# Side-chain changes in a minibinder against a DUF2188 domain-containing protein

The target was the DUF2188 domain-containing protein of Luteibacter anthropi.

Target sequence: MSPIFIFYPEINGRSWRVLVSGGKKTEFAKEGQAVAFAMSSAETLKRRGRAVKVFKESLAGHWVQLPIPVSSTQLPLGG

Starting binder sequence: GIYRIIKDNKIYVKDKDGKYIFIESNTPTLDVEMDESDVEEIKKEPVVRVFLKGNGKKRESTYEIERID

Here is the predicted structure of the unmutated complex.
């Protein structure tokens, strides 16, 4: 399983940070940009046969598992 | 390996005198398969977060990560 983490902005950073398993954190100014990057990364990992879960940090600090959309007929089967 | 991520969240609100008053805590856990490089990246996350810009609420978060396999 390959996790993807989306971290909530901090007072001095004011950036959403995304960690894709095995990589370094990437920063985004907006939540939507971070989520889009996380979902694009998840699709890439799924095409490589990896089980993927996306976790987003809530305002209060909880982990919320985000559903990965399956909106394309070109999505890989299995995995 | 399989790691347990233990996150301690403490929430404070700023009173009218500018002092932070503790209002709640929570300690979510998450068990995930990842490697030591991921553990190190998570541990680099800042301890103090404020989820309202300016005056208001403050969240302090700390991580404990242990290998469980």
């Amino acid at each position: 399983m390959s996790p993807i983490f989306i971290f909530y902005p901090e007072i001095n950073g004011r950036s959403w940070r995304v960690l894709v398993s095995g990589g370094k954190k990437t920063e985004f100014a907006k939540e939507g940009q971070a989520v889009a990057f996380a979902m694009s990364s998840a699709e890439t990992l799924k095409r490589r046969g990896r089980a993927v879960k996306v976790f987003k940090e809530s305002l209060a600090g909880h982990w919320v598992q985000l559903p990965i959309p399956v909106s394309s007929t070109q999505l890989p089967l299995g995995g | 390996g399989i790691y347990r991520i233990i996150k301690d969240n403490k929430i404070y609100v700023k009173d009218k005198d500018g002092k932070y008053i503790f209002i709640e805590s929570n300690t979510p856990t998450l068990d995930v398969e990842m490697d030591e490089s991921d553990v190190e990246e998570i541990k680099k996350e800042p301890v103090v977060r404020v989820f309202l810009k300016g005056n208001g609420k403050k969240r302090e978060s700390t991580y404990e990560i242990e290998r469980i396999d």

All structures and outcomes described here were predicted by computation, and none was measured experimentally.

## The binder's third strand and helix

Candidate 1 introduced E33I, M34F and P46K into the starting design, the initial template, and predicted affinity fell sharply. Ile33 lacked the hydrogen bond from Glu33 to the backbone of target Met1, and Lys46 lost the proline's contact with target Glu10. Phe34 lay against target Pro3 and Phe5, as methionine had. Binder Glu41 also lost its salt bridge to target Lys24, so several losses may have contributed.

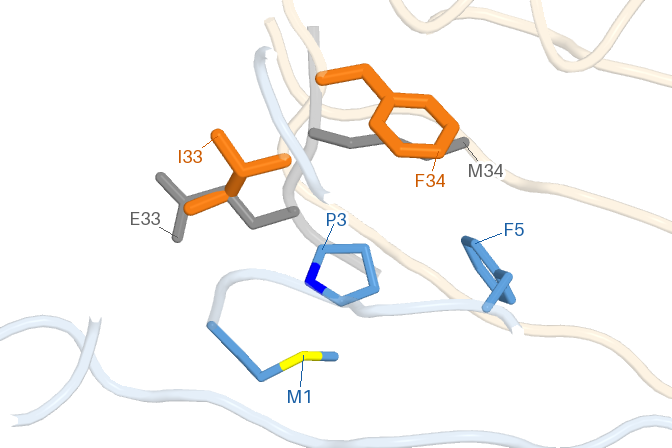
M34F and E33I near target Met1, Pro3 and Phe5, with old side chains in gray, new ones in orange and target residues in blue. Dashes in these pictures mark polar contacts in a single prediction; the text counts only contacts that most of the models share.

Candidate 2, with E41L and K53N, was disfavored by the calculation. In the helix, Leu41 kept its contact with target Leu19 and its backbone hydrogen bond to target Lys25, but could not reproduce the glutamate's salt bridge to target Lys24. Neither residue at binder position 53 touched the target consistently, making the loss of an acid beside these lysines the likelier cause.

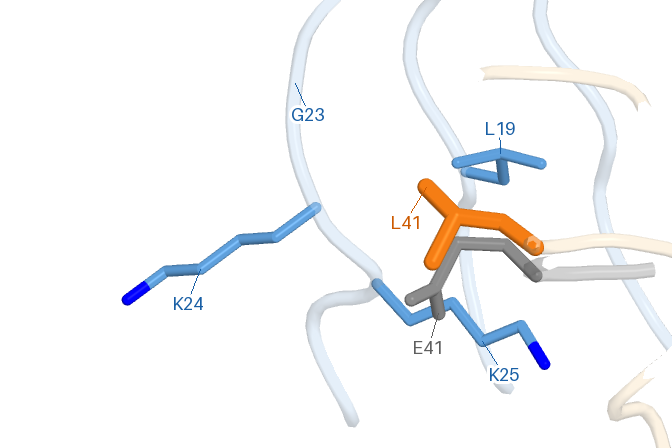
E41L beside target Leu19, Gly23, Lys24 and Lys25.

## Around target Glu57 and Phe7

Candidate 3 combined K7Q and L30F, and the modelled interface improved. In the first strand, Gln7 traded the lysine's salt bridge with target Glu57 for hydrogen bonds to target Glu57 and Trp63, while still bonding to the backbone of target Gly61. An amide can both donate and accept hydrogen bonds, which may suit this mixed site. In the third strand, Phe30 added target Phe5 to the leucine's partners, Phe55 and Trp63. This candidate became the template.

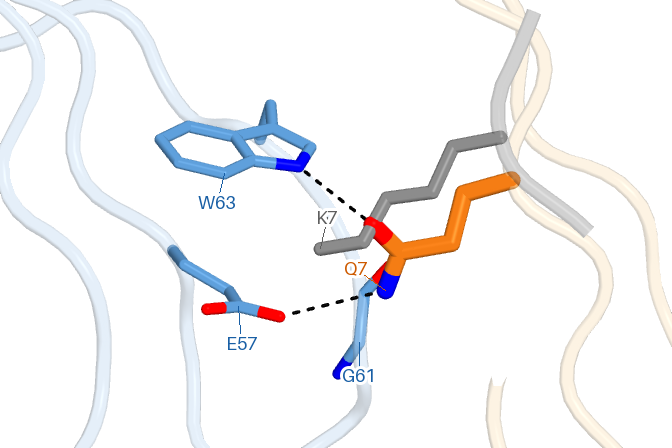
K7Q with target Glu57, Gly61 and Trp63.

With E45M and L52F in candidate 4, predicted affinity fell. Binder Glu45, in the loop after the helix, had rested on target Phe7 and formed salt bridges with target Arg17 and Lys25. Met45 touched Phe7 and Arg17 but offered no complementary charge, which probably mattered more than the change in the fourth strand, where Phe52 met target Ile11 as leucine had.

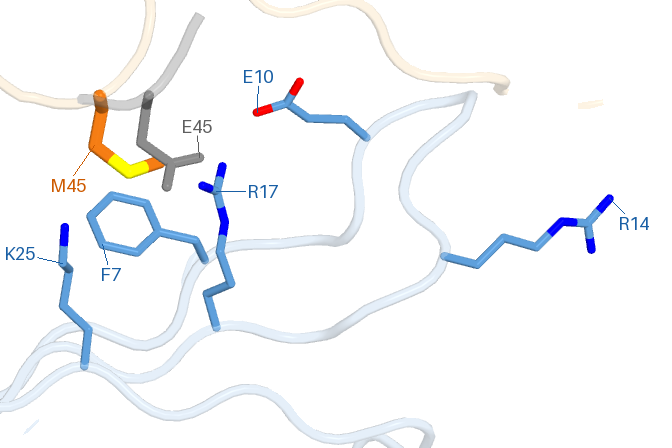
E45M among target Phe7, Glu10, Arg17 and Lys25.

The calculation disfavored candidate 5, which carried E33I and R49N. Ile33 preserved contact with target Met1. In the fourth strand, Asn49 gave up the arginine's salt bridges to target Glu10 and Glu57, and took over from binder Val50 a backbone hydrogen bond to target Ile11. The lost charge pairing and the apparent shift of the strand were both plausible costs.

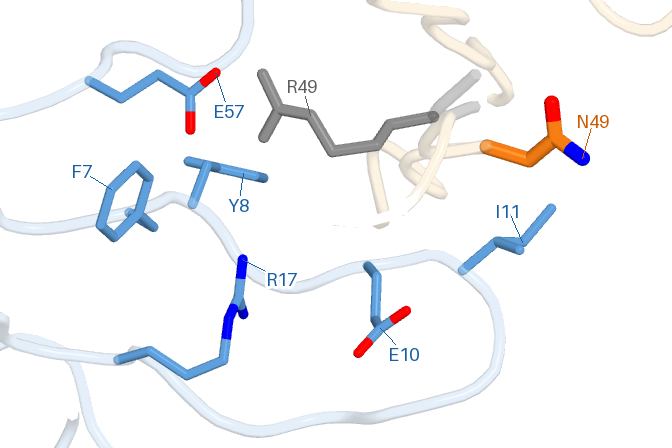
R49N near target Glu10, Ile11 and Glu57.

V32Y and E45P, in candidate 6, were predicted to destabilize the complex severely. The bulkier Tyr32 stayed on target Phe5 and Phe55 but left target Pro3. Pro45 made no lasting contact, forfeiting both the glutamate's salt bridges and its position on target Phe7; proline may also have constrained the loop. Elsewhere, binder Gln7 and Asn9 lost hydrogen bonds to target Glu57 and Gly61, respectively.

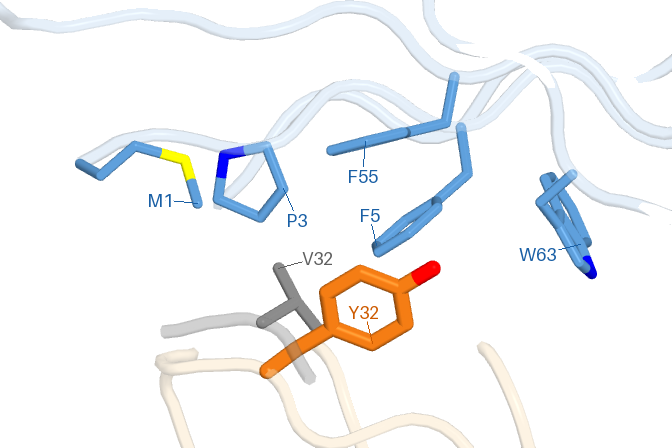
V32Y beside target Pro3, Phe5 and Phe55.

Candidate 7 brought together Q7E, E41D and K53R, and the modelled interface deteriorated greatly. Glu7 still bonded to target Trp63, but lost the bonds to target Glu57 and Gly61 and placed a negative charge near Glu57, where repulsion would be expected. The shorter Asp41 touched target Leu19 without engaging target Lys24 or Lys25. Arg53 lay on target Leu59 like the lysine before it.

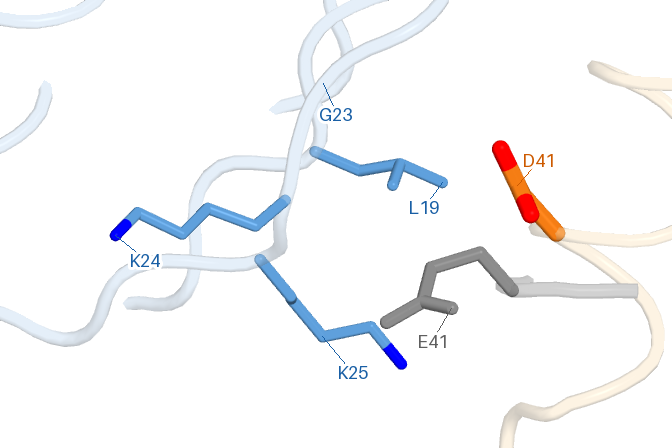
E41D with target Leu19, Lys24 and Lys25.

## The helix and the target's aromatic surface

For candidate 8, bearing I42L and K53V, predicted affinity rose. Ile42 had contacted target Phe5 and Phe7, whereas Leu42 lay between target Phe5 and Leu19. Leucine branches farther from the backbone and generally suits helices better. Val53 replaced a charged side chain with a small nonpolar one against target Leu59. Either change could have supplied the gain, and both entered the template.

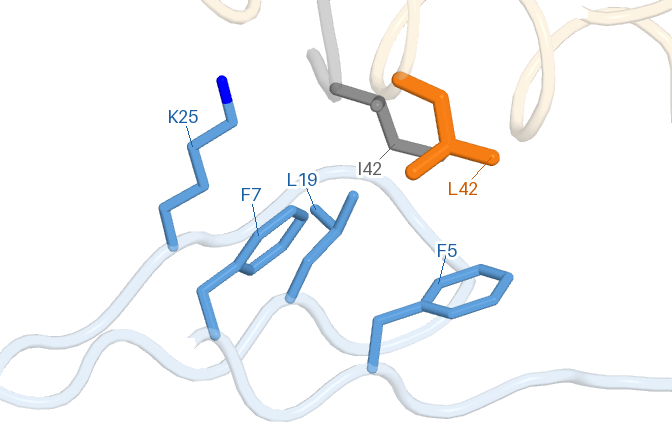
I42L among target Phe5, Phe7 and Leu19.

Candidate 9 paired D38L with E45D and was predicted to destabilize the complex. In the helix, Leu38 gained contacts with target Phe5 and Leu19 but sacrificed the aspartate's hydrogen bond to target Ser21. Asp45 retained the salt bridges to target Arg17 and Lys25, yet no longer reached target Phe7. Added nonpolar contact at position 38 apparently did not offset these losses.

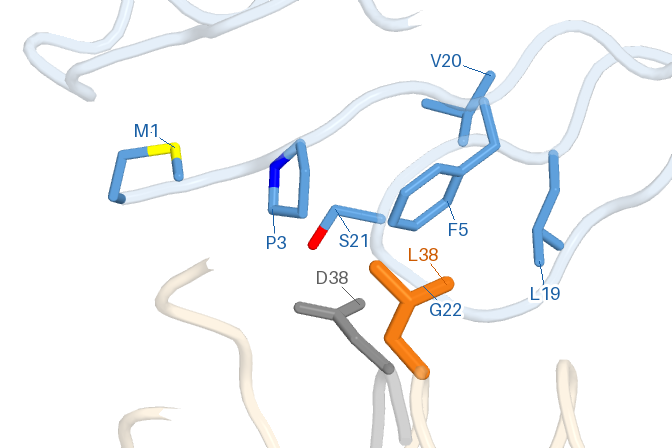
D38L near target Pro3, Phe5, Leu19 and Ser21.

F30A and R49L made candidate 10 strongly disfavored by the calculation. Ala30 touched only target Trp63, withdrawing from target Phe5 and Phe55. Leu49 had no persistent partner, whereas the arginine had lain against target Glu10 and paired with target Glu57. The large penalty could have come from the emptied aromatic patch, the missing salt bridge, or both.

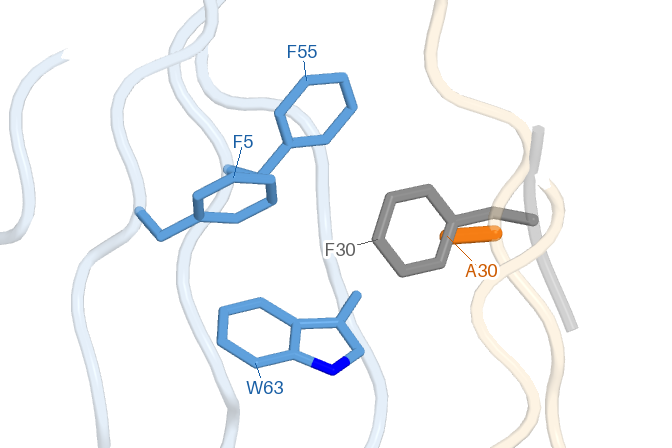
F30A facing target Phe5, Phe55 and Trp63.

## The binder's fourth and fifth strands and neighboring sites

Candidate 11 contained T29I, F51I and Y63M, and was favored by the calculation. In the fifth strand, Tyr63 had only grazed target Phe7, while the flexible Met63 settled against target Trp63. Ile51 kept target Tyr8 but shed the phenylalanine's contacts with target Pro9, Glu10 and Glu57, and binder Arg49 now reached target Phe7. Position 29 stayed off the interface. The smaller residue at 51 may have made room for the arginine, although no change was tested alone. All three were carried into the new template.

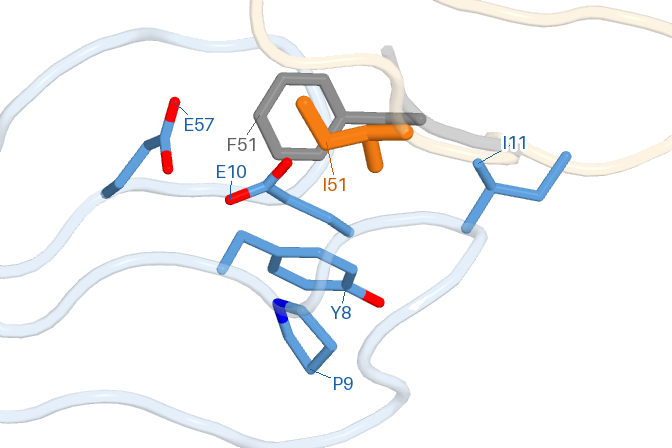
F51I beside target Tyr8, Pro9, Glu10 and Glu57.

Predicted affinity dropped steeply with N9D and E45H in candidate 12. Binder Asn9, in the first strand, had hydrogen-bonded to the backbone of target Gly61; Asp9, whose carboxylate cannot donate such a bond, scarcely met that loop. His45 touched target Phe7 and Arg17 but lacked the salt bridges to target Arg17 and Lys25. Each change thus removed a polar anchor.

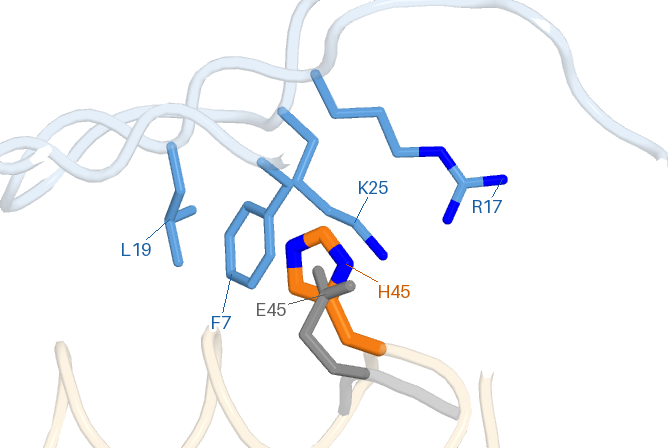
E45H with target Phe7, Arg17 and Lys25.

In candidate 13, N9L and I51V caused the modelled interface to deteriorate markedly. Leu9 remained against target Gly61 without the hydrogen bond, and nearby binder Gln7 lost its bonds to target Glu57 and Trp63. Val51 contacted target Tyr8 just as isoleucine had. This pattern pointed toward position 9, whose amide may have helped position the neighboring polar contacts.

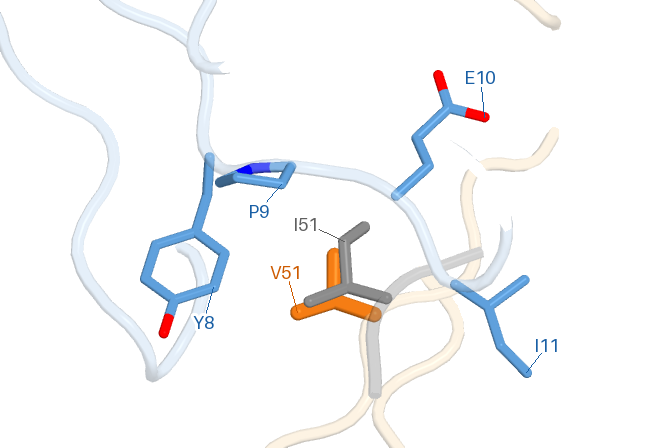
I51V near target Tyr8, Pro9, Glu10 and Ile11.

Candidate 14, comprising Q7L, V50I and I51M, was disfavored in the prediction. Leu7 lay against target Trp63 but lacked the glutamine's hydrogen bonds to target Glu57, Gly61 and Trp63. Ile50 preserved both the backbone bond and the contact with target Ile11, and Met51 reached target Glu10 as well as Tyr8. With the fourth strand still engaged, the missing amide at position 7 seemed the most likely cause.

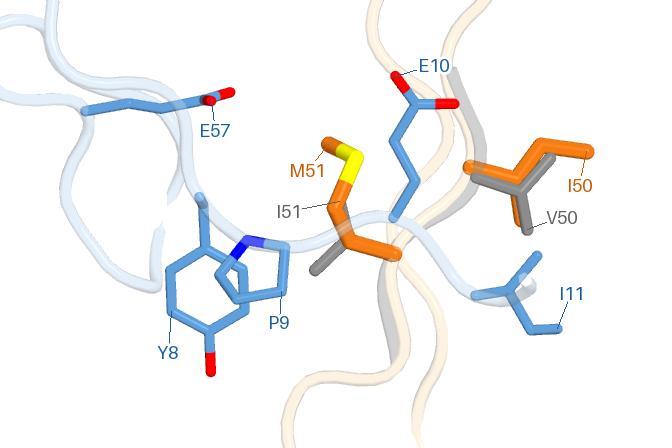
I51M and V50I alongside target Tyr8, Glu10 and Ile11.

## Around target Phe5, Trp63 and Gly61

F30L and G56K left predicted affinity essentially unchanged in candidate 15, and the template was retained. Leu30 lost target Phe5 but still covered target Phe55 and Trp63, while binder loop position 56 stayed clear of the target. Leucine therefore appeared sufficient at position 30, hinting that K7Q had supplied much of the gain in candidate 3, although the surrounding sequence had since changed.

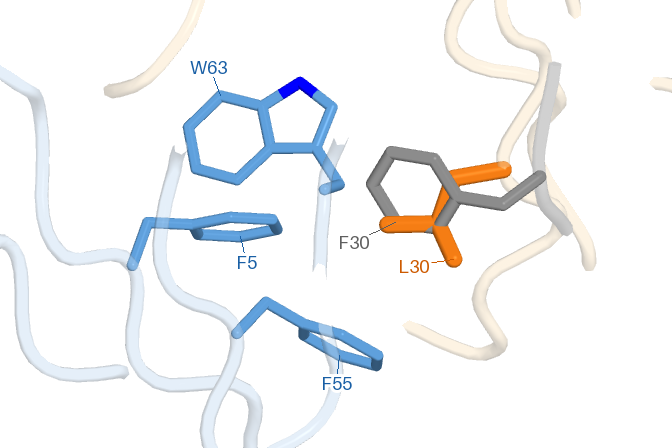
F30L against target Phe5, Phe55 and Trp63.

Candidate 16 introduced L42A and M63A, which were predicted to destabilize the complex substantially. Ala42 lost target Phe5 and only brushed target Leu19 and Lys25, and Ala63 no longer reached target Trp63. Methyl groups were probably too small to cover these nonpolar surfaces, though the cost could not be divided between the two sites.

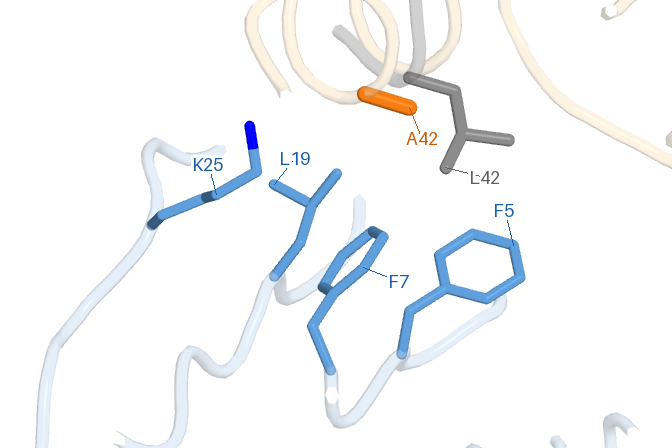
L42A near target Phe5, Leu19 and Lys25.

With N9Y, E33V and V50K, candidate 17 was heavily disfavored by the calculation. Tyr9 rested on target Ala60 instead of bonding to target Gly61, and binder Gln7 lost its bond to target Trp63. Val33 made only marginal contact with target Met1, whereas Lys50 maintained the valine's interactions with target Ile11. As with aspartate and leucine at position 9, loss of the Gly61 bond accompanied a large penalty.

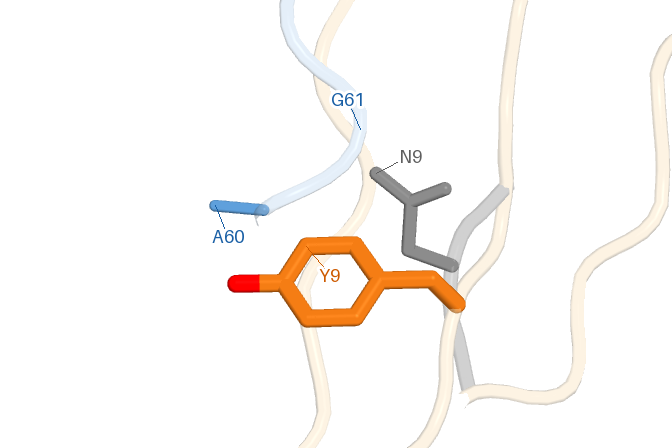
N9Y beside target Ala60 and Gly61.

## What the predictions favor against this target

The best design was candidate 11, which had accumulated K7Q, T29I, L30F, I42L, F51I, K53V and Y63M. It was strongly favored over the starting design by the calculation, and its interface was predicted with confidence.

Final binder sequence: GIYRIIQDNKIYVKDKDGKYIFIESNTPIFDVEMDESDVEELKKEPVVRVILVGNGKKRESTMEIERID

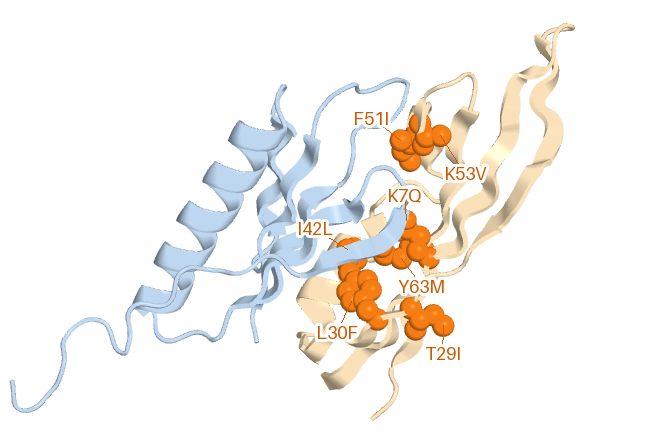
The whole final complex, with the target in pale blue, the binder in pale orange and side chains that differ from the start as orange spheres.

Because changes were always made in combination, the preferences of individual positions remain inferences. The predictions favored nonpolar side chains of adequate size over the target's hydrophobic face: phenylalanine or leucine at binder position 30 on target Phe55 and Trp63, Leu42 on target Phe5 and Leu19, and Met63 on target Trp63. Binder Ile5, Val32 and Met34 completed this surface. Along the fourth strand, the favored design placed Ile51 on target Tyr8 and Val53 on target Leu59, with the backbone of Val50 bonded to target Ile11.

Around this face, the predictions favored specific polar partners. These were the amides of binder Gln7 and Asn9 at the backbone of target Gly61, with Gln7 also bonding to target Glu57 and Trp63, and binder Arg49 paired with target Glu57. Binder position 45 appeared to need glutamate, which combined a charge for target Arg17 and Lys25 with the length to reach target Phe7. More tentatively, the calculation favored keeping binder Asp38 for target Ser21, Glu41 beside target Leu19 and Glu33 beside target Met1.

The disfavored candidates suggested avoiding an acid at binder position 7, alanine at 30, 42 or 63, and any exchange of the polar anchors for nonpolar side chains, even where these would add contact with the target.